Computed mutational survey of a nanobody against a major paralogous domain-containing protein from Reichenbachiella

The target was a Fibrobacter succinogenes major paralogous domain-containing protein from Reichenbachiella, possibly a single domain of it: MKAVLTLFVTILISTPQLYAQETNGIFFDPRDGQEYETVFIELELEGGVSITKEWMAQNLNYASEGSYCYNNYEEYCDTFGRLYTWAGALEACPAGWHMTVDAEWEAMTNKHGGKKSAGATFKEGGESGLNLLMAGFGEPNGAYIDVGVNGYYWKRKNLNDQAPGLITIHNGVDYFTDDHINASHRNSIRCVRND
The binder was a nanobody of 114 residues, with this starting sequence: QVQLQESGGGLVQAGGSLRLSCAASGSISSFNSVGWYRQAPGKQREFVAISLKTGPIYAGSVKGRFTISRDNAKNTVYLQMNSLEPEDTAVYYCNVQKRRRRYWGQGTQVTVSA

A model of the two together, with the target as the first chain:
Amino acid sequence: MKAVLTLFVTILISTPQLYAQETNGIFFDPRDGQEYETVFIELELEGGVSITKEWMAQNLNYASEGSYCYNNYEEYCDTFGRLYTWAGALEACPAGWHMTVDAEWEAMTNKHGGKKSAGATFKEGGESGLNLLMAGFGEPNGAYIDVGVNGYYWKRKNLNDQAPGLITIHNGVDYFTDDHINASHRNSIRCVRND
Amino acid sequence: QVQLQESGGGLVQAGGSLRLSCAASGSISSFNSVGWYRQAPGKQREFVAISLKTGPIYAGSVKGRFTISRDNAKNTVYLQMNSLEPEDTAVYYCNVQKRRRRYWGQGTQVTVSA
């Protein structure tokens, strides 16, 4: 009894690894007063320039035209943030922030071991600190699919491009995928602070 | 600030069952969500289950075998794990969301032997 309990307690003691790597911040969105945890990540951009980027570590939850809660329950918004059509997503990040772009995802990918393995680090509780959620997506017909299975995140090629792009993360596997998708689908947004 | 304490891990043979518990400081009825994640050796942490007021959500790999539940009177969240497989071997972490902040427990080891 005592020996078994002692071994059990020893096995339960682990070091918290999530808090050893990155500096965290908080942003208050002046439009609705919501707070977002943020993470500061040093990235090497093209040309060898190293810059610290502030990413939201939570999905955007700003209620605006073209934004929706999974299954139309506010509870899902509170947990996963809102899902946006592409048109809604283009204007959703607060002033001073932008929707993620290809160069940012490429730099994050290179920092975290490449496309075949970086996706595991992007997920909730992962080493990157992004804490991407498996929030699923919405279809124009009002169906919602894949909560707990996949997360779908809008991106742009660059800040001047208006064509939709998408990063998809998958629970239980280490990779992520780049996809083109229907602009009327409703997907998550992560914002990055402008330079 | 929320304090979380997991218990109920241990060694079990394949096909067996365990029930994990997570005791929370404060009222769990006030949390937006409560859930379980796991981290296998050499891997990153992954989603297992989350309990919302509208119902539970499970990762595909555990659906039908695991059940998340809560006892509001005891401020405790449970994960009932049935039909355990060696691939379920991991440190299991309790996670809660209060307002916009997420909090983690320290984890409990589950080892499933062949």

Both chains are numbered sequentially as shown, so the nanobody positions do not follow an antibody numbering scheme. Structures and outcomes alike were computed, not measured: each shift in binding reflects how a structure prediction model scored the interface of that variant.

The site on the target combined a helix carrying Glu75, Tyr76, Asp78, Thr79 and Phe80, a strand running from Gln34 to Glu37, and loops including Gln58 and Glu124 to Glu127. It was rich in acidic residues, with a few apolar and aromatic side chains among them. In the starting model, the CDR2 loop of the binder lay along the helix, with Leu52, Lys53, Thr54 and Ile57 in contact. The CDR3 loop brought three arginines, Arg100 and Arg101 to the strand and Arg102 to Glu124. Framework residues Tyr37, Gln44, Arg45, Phe47 and Trp104 covered the neighboring loops.

The first candidate carried Leu52His. The mutation was predicted to weaken binding to the target by a wide margin, and the baseline was kept. Leu52, in CDR2, had rested against target residues Glu75, Tyr76 and Thr79, whereas the model could not place His52 with confidence. Histidine is more polar than leucine, which probably suits this partly apolar contact less well.

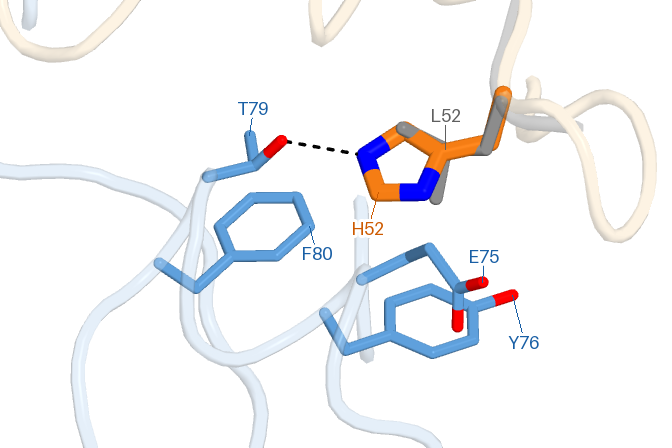
Close-up of Leu52His with target residues Glu75, Tyr76, Thr79 and Phe80; the old side chain is gray, the new one orange and the target's residues blue. The close-ups each come from a single predicted structure, whose polar contacts are dashed; the discussion ignores those that don't recur across predictions.

The next candidate combined Asn32Arg/Arg100Tyr. Placed in the baseline, the pair was predicted to shift binding to the target unfavorably, and strongly so; it was dropped. Asn32, in CDR1, had only grazed the target helix. Arg100, in CDR3, had bonded through its side chain to the backbone of target Glu35, packed on Glu35 and Tyr36, and bonded through its own backbone to Gln58. Neither new side chain was modelled reliably. Tyrosine lacks the positive charge of arginine, a plausible handicap beside Glu35, but the two mutations were not separated.

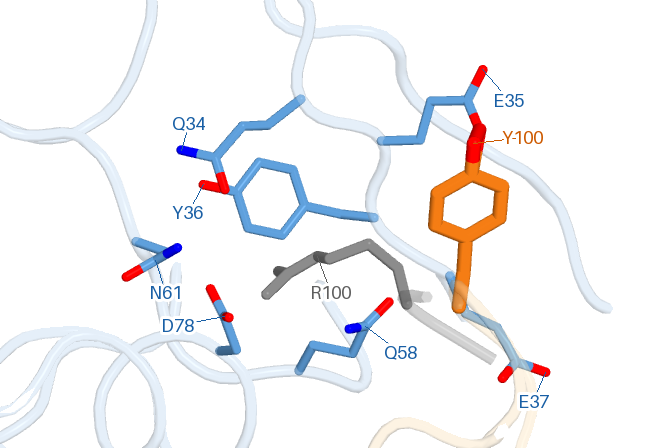
Close-up of Arg100Tyr with target residues Gln34, Glu35, Tyr36, Glu37, Gln58, Asn61 and Asp78.

Arg101Tyr followed. This variant was predicted to show far weaker binding than the baseline, which stayed in place. Arg101, in CDR3, had formed salt bridges with target residues Glu35 and Glu37; Tyr101 kept only packing on Glu37. The likely reason is that an uncharged ring cannot answer two acidic residues. Elsewhere, Gln44 lost its hydrogen bond to the backbone of Glu127, and Arg45 and Trp104 came away from Gly125, while binder Glu46 gained a contact with Gly172.

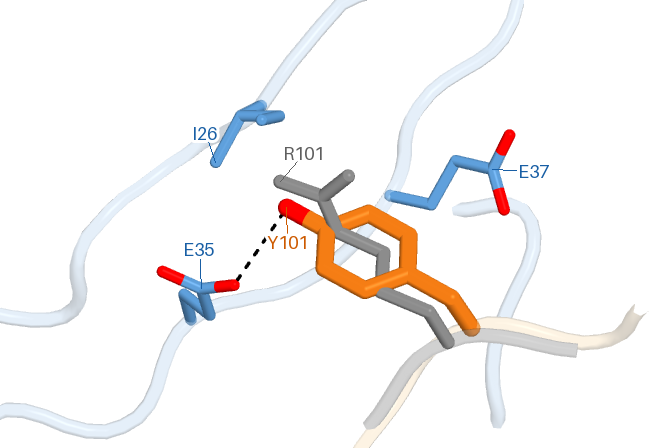
Close-up of Arg101Tyr with target residues Ile26, Glu35 and Glu37.

The double mutation Asn32Leu/Ile57Ser was modelled next. It was predicted to leave the hold of the binder on the target much looser than in the baseline, so it was not retained. Leu32 did settle against target Glu75. Ile57, in CDR2, had packed on Tyr76, Phe80 and Val147, but Ser57 made only slight contact with Gly148 and Val149. Leu52 picked up Phe80 and Val147 while losing Thr79, and backbone hydrogen bonds from Phe47 to Asn171 and from Lys53 to Glu75 disappeared. Serine is probably too small and polar to replace isoleucine here, though the pair leaves each mutation's share open.

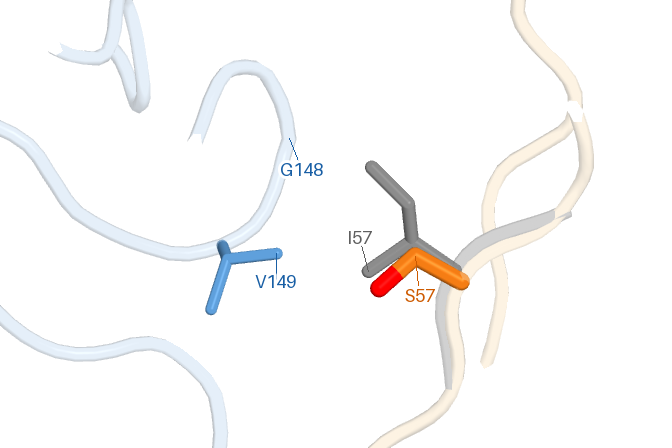
Close-up of Ile57Ser with target residues Gly148 and Val149, the old binder laid onto the new pose.

Arg102Gln was then tried alone. With this mutation introduced, the predicted affinity of the binder for the target fell steeply, and the baseline stood. Arg102, in CDR3, had made a salt bridge with target Glu124, packed on it, and bonded through its side chain to the backbone of Thr79. Gln102 had no dependable placement. Glutamine is polar but uncharged, so the loss of charge opposite Glu124 is a reasonable explanation.

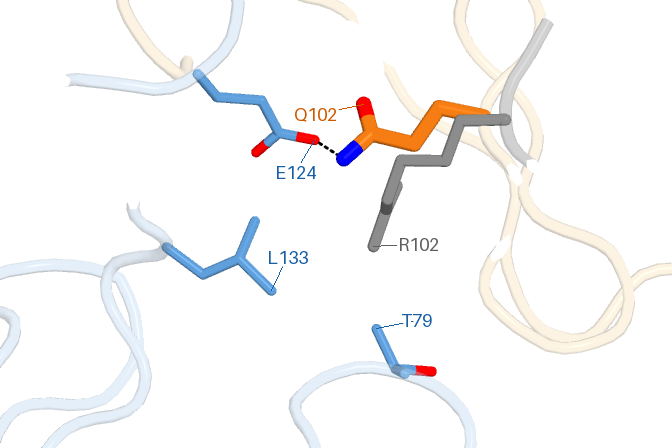
Close-up of Arg102Gln with target residues Thr79, Glu124 and Leu133.

Another candidate joined Ser33Thr/Ile50Leu. One would expect this variant to bind the target more weakly than the baseline, which was again retained. Ser33, in CDR1, and Ile50, in CDR2, had both lain at the edge of contact with target Thr79. Thr33 packed on that residue more fully, and Leu50 lightly met Phe80 as well. Against this, Gln44 lost its bond to the backbone of Glu127, Arg100 its packing on Tyr36, and Arg102 its bond to the backbone of Thr79. The added bulk may have disturbed these neighbors, but the model does not show which mutation was responsible.

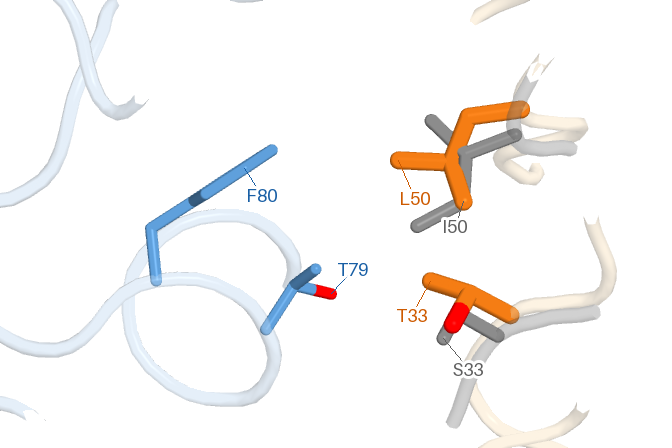
Close-up of Ser33Thr and Ile50Leu with target residues Thr79 and Phe80.

Arg101Lys returned to a CDR3 position already examined. The mutation was predicted to weaken binding to the target, and it was set aside. In place of arginine's salt bridges to target Glu35 and Glu37, Lys101 made only marginal contact with those residues and Gln58. Arg100 also lost its side-chain hydrogen bond to the backbone of Glu35. Lysine keeps the positive charge, so charge alone seems insufficient here; the broader charged group of arginine may be better able to serve both glutamates.

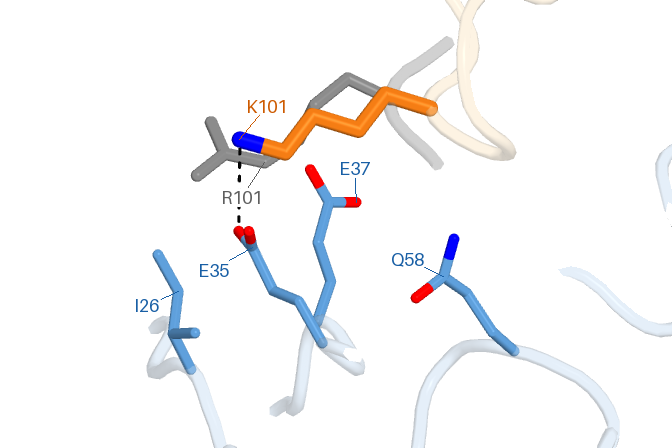
Close-up of Arg101Lys with target residues Ile26, Glu35, Glu37 and Gln58.

The following candidate paired Lys53Ser/Arg102Gly. Placed in the baseline, it was predicted to shift binding to the target unfavorably and by a large amount, leaving the baseline as it was. Lys53, in CDR2, had packed on target Glu75 and bonded to it through its backbone, and Arg102 had held Glu124. Neither replacement was positioned with confidence. Both mutations removed a positive charge from an interface facing acidic residues, a probable cost, but their effects cannot be told apart.

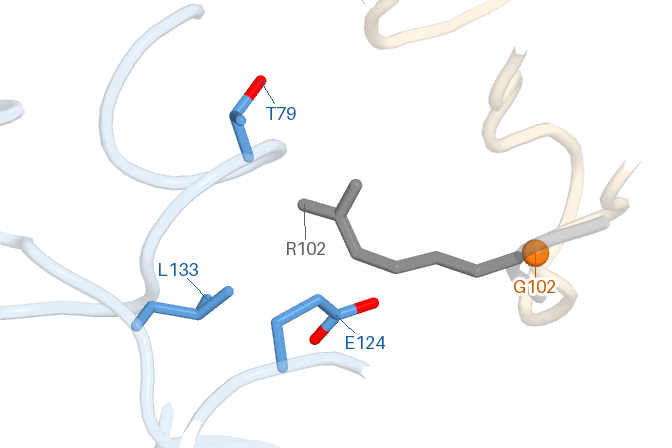
Close-up of Arg102Gly with target residues Thr79, Glu124 and Leu133, the variant laid onto the earlier design's pose.

Thr54Ser came next. This variant was predicted to show stronger binding than the baseline, and it became the new baseline. Thr54, in CDR2, had packed on target Tyr73 and bonded to Glu75 through both its backbone and its side chain. Ser54 kept the packing and the backbone bond but not the side-chain bond, while Arg100 gained packing on Gln58. Serine is the smaller residue and may fit more easily, although the contacts at position 54 do not themselves account for the gain.

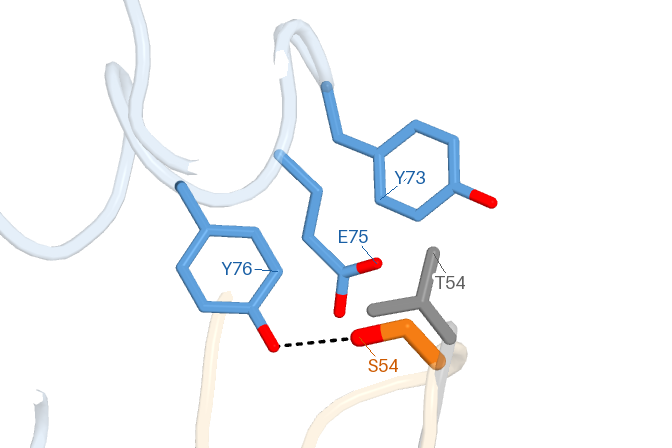
Close-up of Thr54Ser with target residues Tyr73, Glu75 and Tyr76.

On this new baseline, Ile50Thr/Arg102Met was modelled. The pair was predicted to leave the hold of the binder on the target looser, and it was not carried forward. Thr50 had no lasting contact with the target. Met102 still packed on Glu124 but, being uncharged, could not form the salt bridge. Gln44 lost its packing on Thr121 and its hydrogen bonds to Glu127. New contacts from Glu46 to Gly172, from the backbone of Arg99 to Gln58 and from Arg100 to Gln34 evidently did not compensate. The missing charge at position 102 is a likely contributor, not an isolated cause.

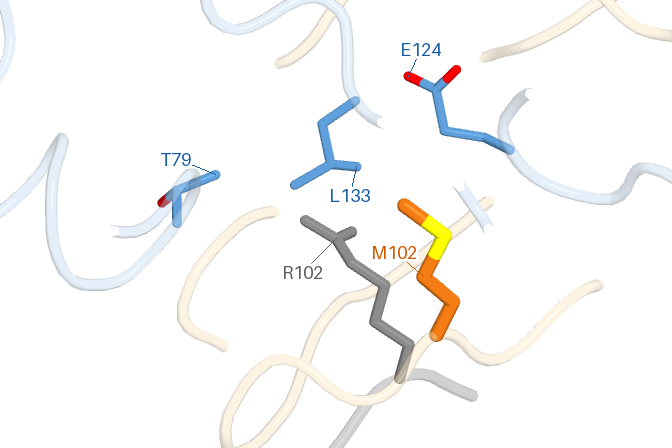
Close-up of Arg102Met with target residues Thr79, Glu124 and Leu133.

Arg102Lys was tested at the same CDR3 position. With it introduced, the predicted affinity of the binder for the target rose, and the mutation was carried forward. Lys102 preserved both the packing on Glu124 and the salt bridge, but gave up the side-chain bond to the backbone of Thr79; Arg100 also lost its packing on Gln58. Retaining the positive charge probably matters, yet the contacts do not explain why lysine should surpass arginine.

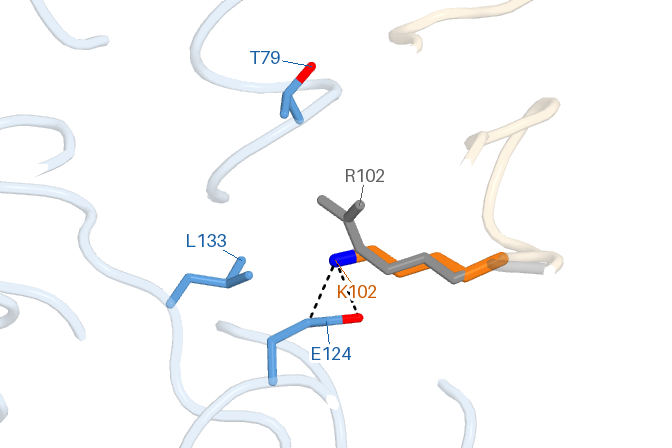
Close-up of Arg102Lys with target residues Thr79, Glu124 and Leu133.

Ser33Arg then altered CDR1 alone. One would expect this variant to bind the target far more weakly than the baseline, which was kept. Ser33 had merely skimmed Thr79, whereas Arg33 packed on it and formed a salt bridge with Glu124. Tyr37 gained a hydrogen bond to Glu124, and Trp104 lost its packing there. On contacts alone this looks like a gain, so they do not explain the result; crowding of a large charged side chain near Lys102 is one possibility.

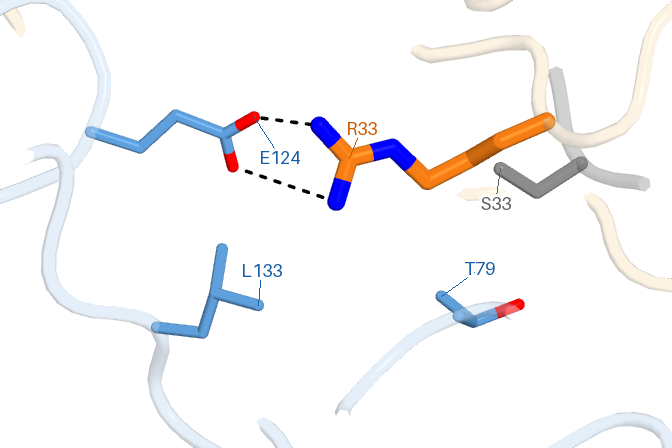
Close-up of Ser33Arg with target residues Thr79, Glu124 and Leu133.

Next came the CDR2 pair Ile50Val/Leu52Ile. It was predicted to strengthen binding to the target, and both mutations entered the baseline. Val50 touched Phe80 only lightly, much as Ile50 had touched Thr79 and Phe80. Ile52 packed on Glu75, Tyr76 and Thr79, where Leu52 had by then reached only the latter two. Lys53 and Ser54 gained packing on Glu75, at the cost of the Lys53 backbone bond to Glu75 and the Ser54 contact with Tyr73. Both replacements stayed apolar, which probably suits this surface, but the gain belongs to the pair.

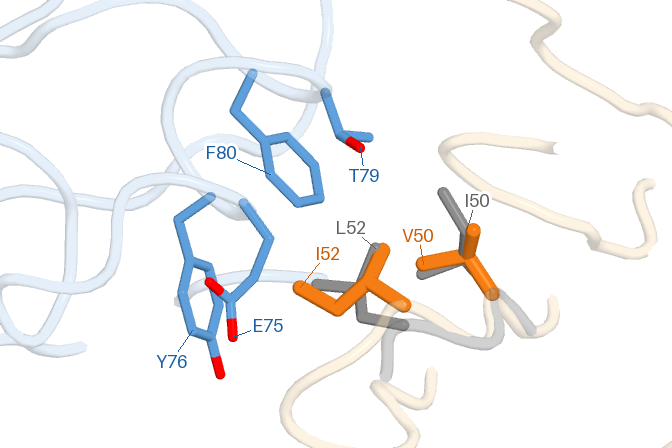
Close-up of Leu52Ile and Ile50Val with target residues Glu75, Tyr76, Thr79 and Phe80.

Ile57Tyr revisited the far end of CDR2. Placed in the baseline, it was predicted to shift binding to the target strongly in the unfavorable direction, and it was discarded. Ile57 had packed on target residues Tyr76, Phe80 and Val147; the position of Tyr57 could not be modelled with confidence. Tyrosine is apolar in part but much larger, so size is the probable obstacle.

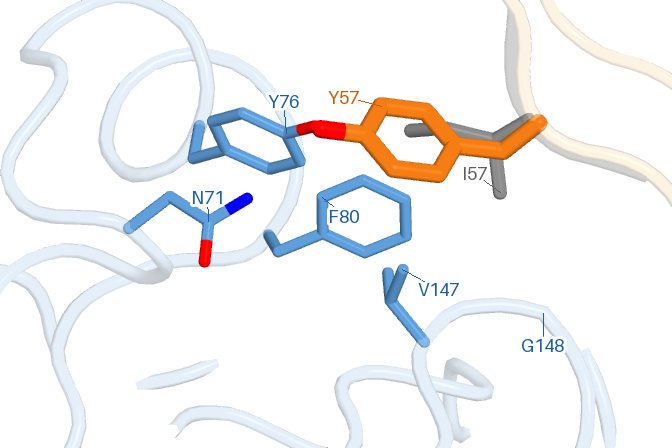
Close-up of Ile57Tyr with target residues Asn71, Tyr76, Phe80, Val147 and Gly148, the variant laid onto the earlier design's pose.

Arg100Gly isolated a CDR3 position seen earlier only in a pair. This variant was predicted to show far weaker binding than the baseline, which remained unchanged. Arg100 had bonded through its side chain to the backbone of target Glu35, packed on that residue, and used its own backbone to bond to Gln58. Gly100 was not placed reliably. Glycine has no side chain with which to replace the first two contacts, the simplest explanation for the loss.

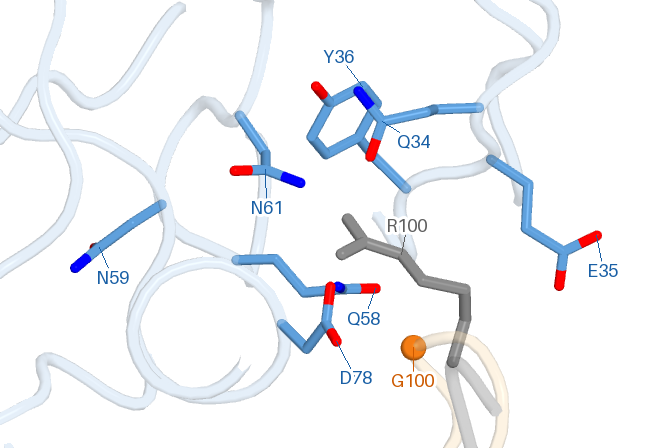
Close-up of Arg100Gly with target residues Gln34, Glu35, Tyr36, Gln58, Asn59, Asn61 and Asp78.

Ser54Asn was modelled in CDR2. It was predicted to leave the hold of the binder on the target about as it was, and the baseline was not replaced. Ser54 had packed on Glu75 and bonded to it through both side chain and backbone. Asn54 kept the packing and the side-chain bond, added packing on Tyr73, and moved its backbone bond to Tyr76. Both side chains are small and polar, which may be why the exchange was nearly neutral.

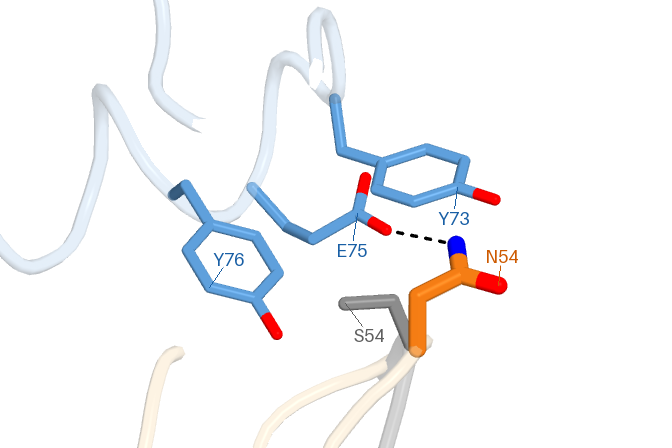
Close-up of Ser54Asn with target residues Tyr73, Glu75 and Tyr76.

The best design overall was therefore the baseline carrying Ile50Val/Leu52Ile/Thr54Ser/Arg102Lys: QVQLQESGGGLVQAGGSLRLSCAASGSISSFNSVGWYRQAPGKQREFVAVSIKSGPIYAGSVKGRFTISRDNAKNTVYLQMNSLEPEDTAVYYCNVQKRRRKYWGQGTQVTVSA

Its interface was modelled with confidence, and its binding was predicted to be much stronger than that of the starting design.

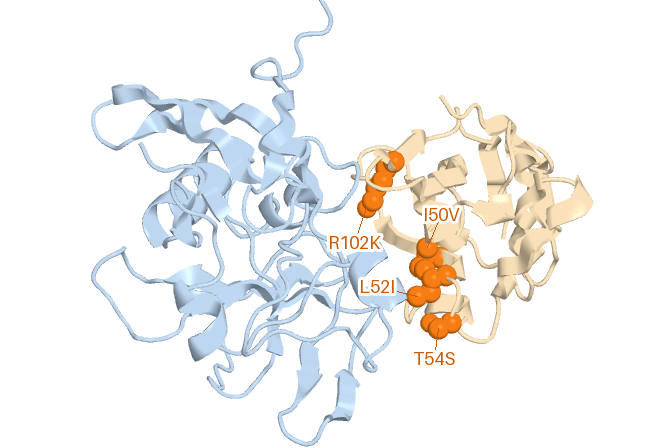
The whole final complex, with the target in pale blue, the binder in pale orange and the side chains that differ from the start as orange spheres.

Taken together, the predictions favor a binder that meets this target's acidic residues with well-placed positive charge and its helix with compact apolar side chains. At binder position 102, a positive charge facing Glu124 was favored, lysine over arginine; uncharged glutamine was strongly disfavored, and methionine and glycine also fell short, though only in pairs. Position 101 favored arginine facing Glu35 and Glu37, since neither lysine nor tyrosine served as well. Arginine was also favored at position 100, where glycine alone was costly and tyrosine failed within a pair.

Along the helix, position 52 favored an aliphatic residue over histidine; isoleucine was carried forward only together with Val50, so its own merit is unproven. Position 57 favored isoleucine, with tyrosine strongly disfavored and serine disfavored in a pair. Position 54 favored a small polar residue, serine ahead of threonine and level with asparagine. At position 33, serine was favored over arginine, even though arginine gained a salt bridge, so an added charge is no guarantee of improvement. Positions 32, 50 and 53 were changed only in combination and remain unresolved. The framework contacts of Tyr37, Gln44, Arg45, Phe47 and Trp104 were never mutated; keeping them is the cautious choice, not a tested rule.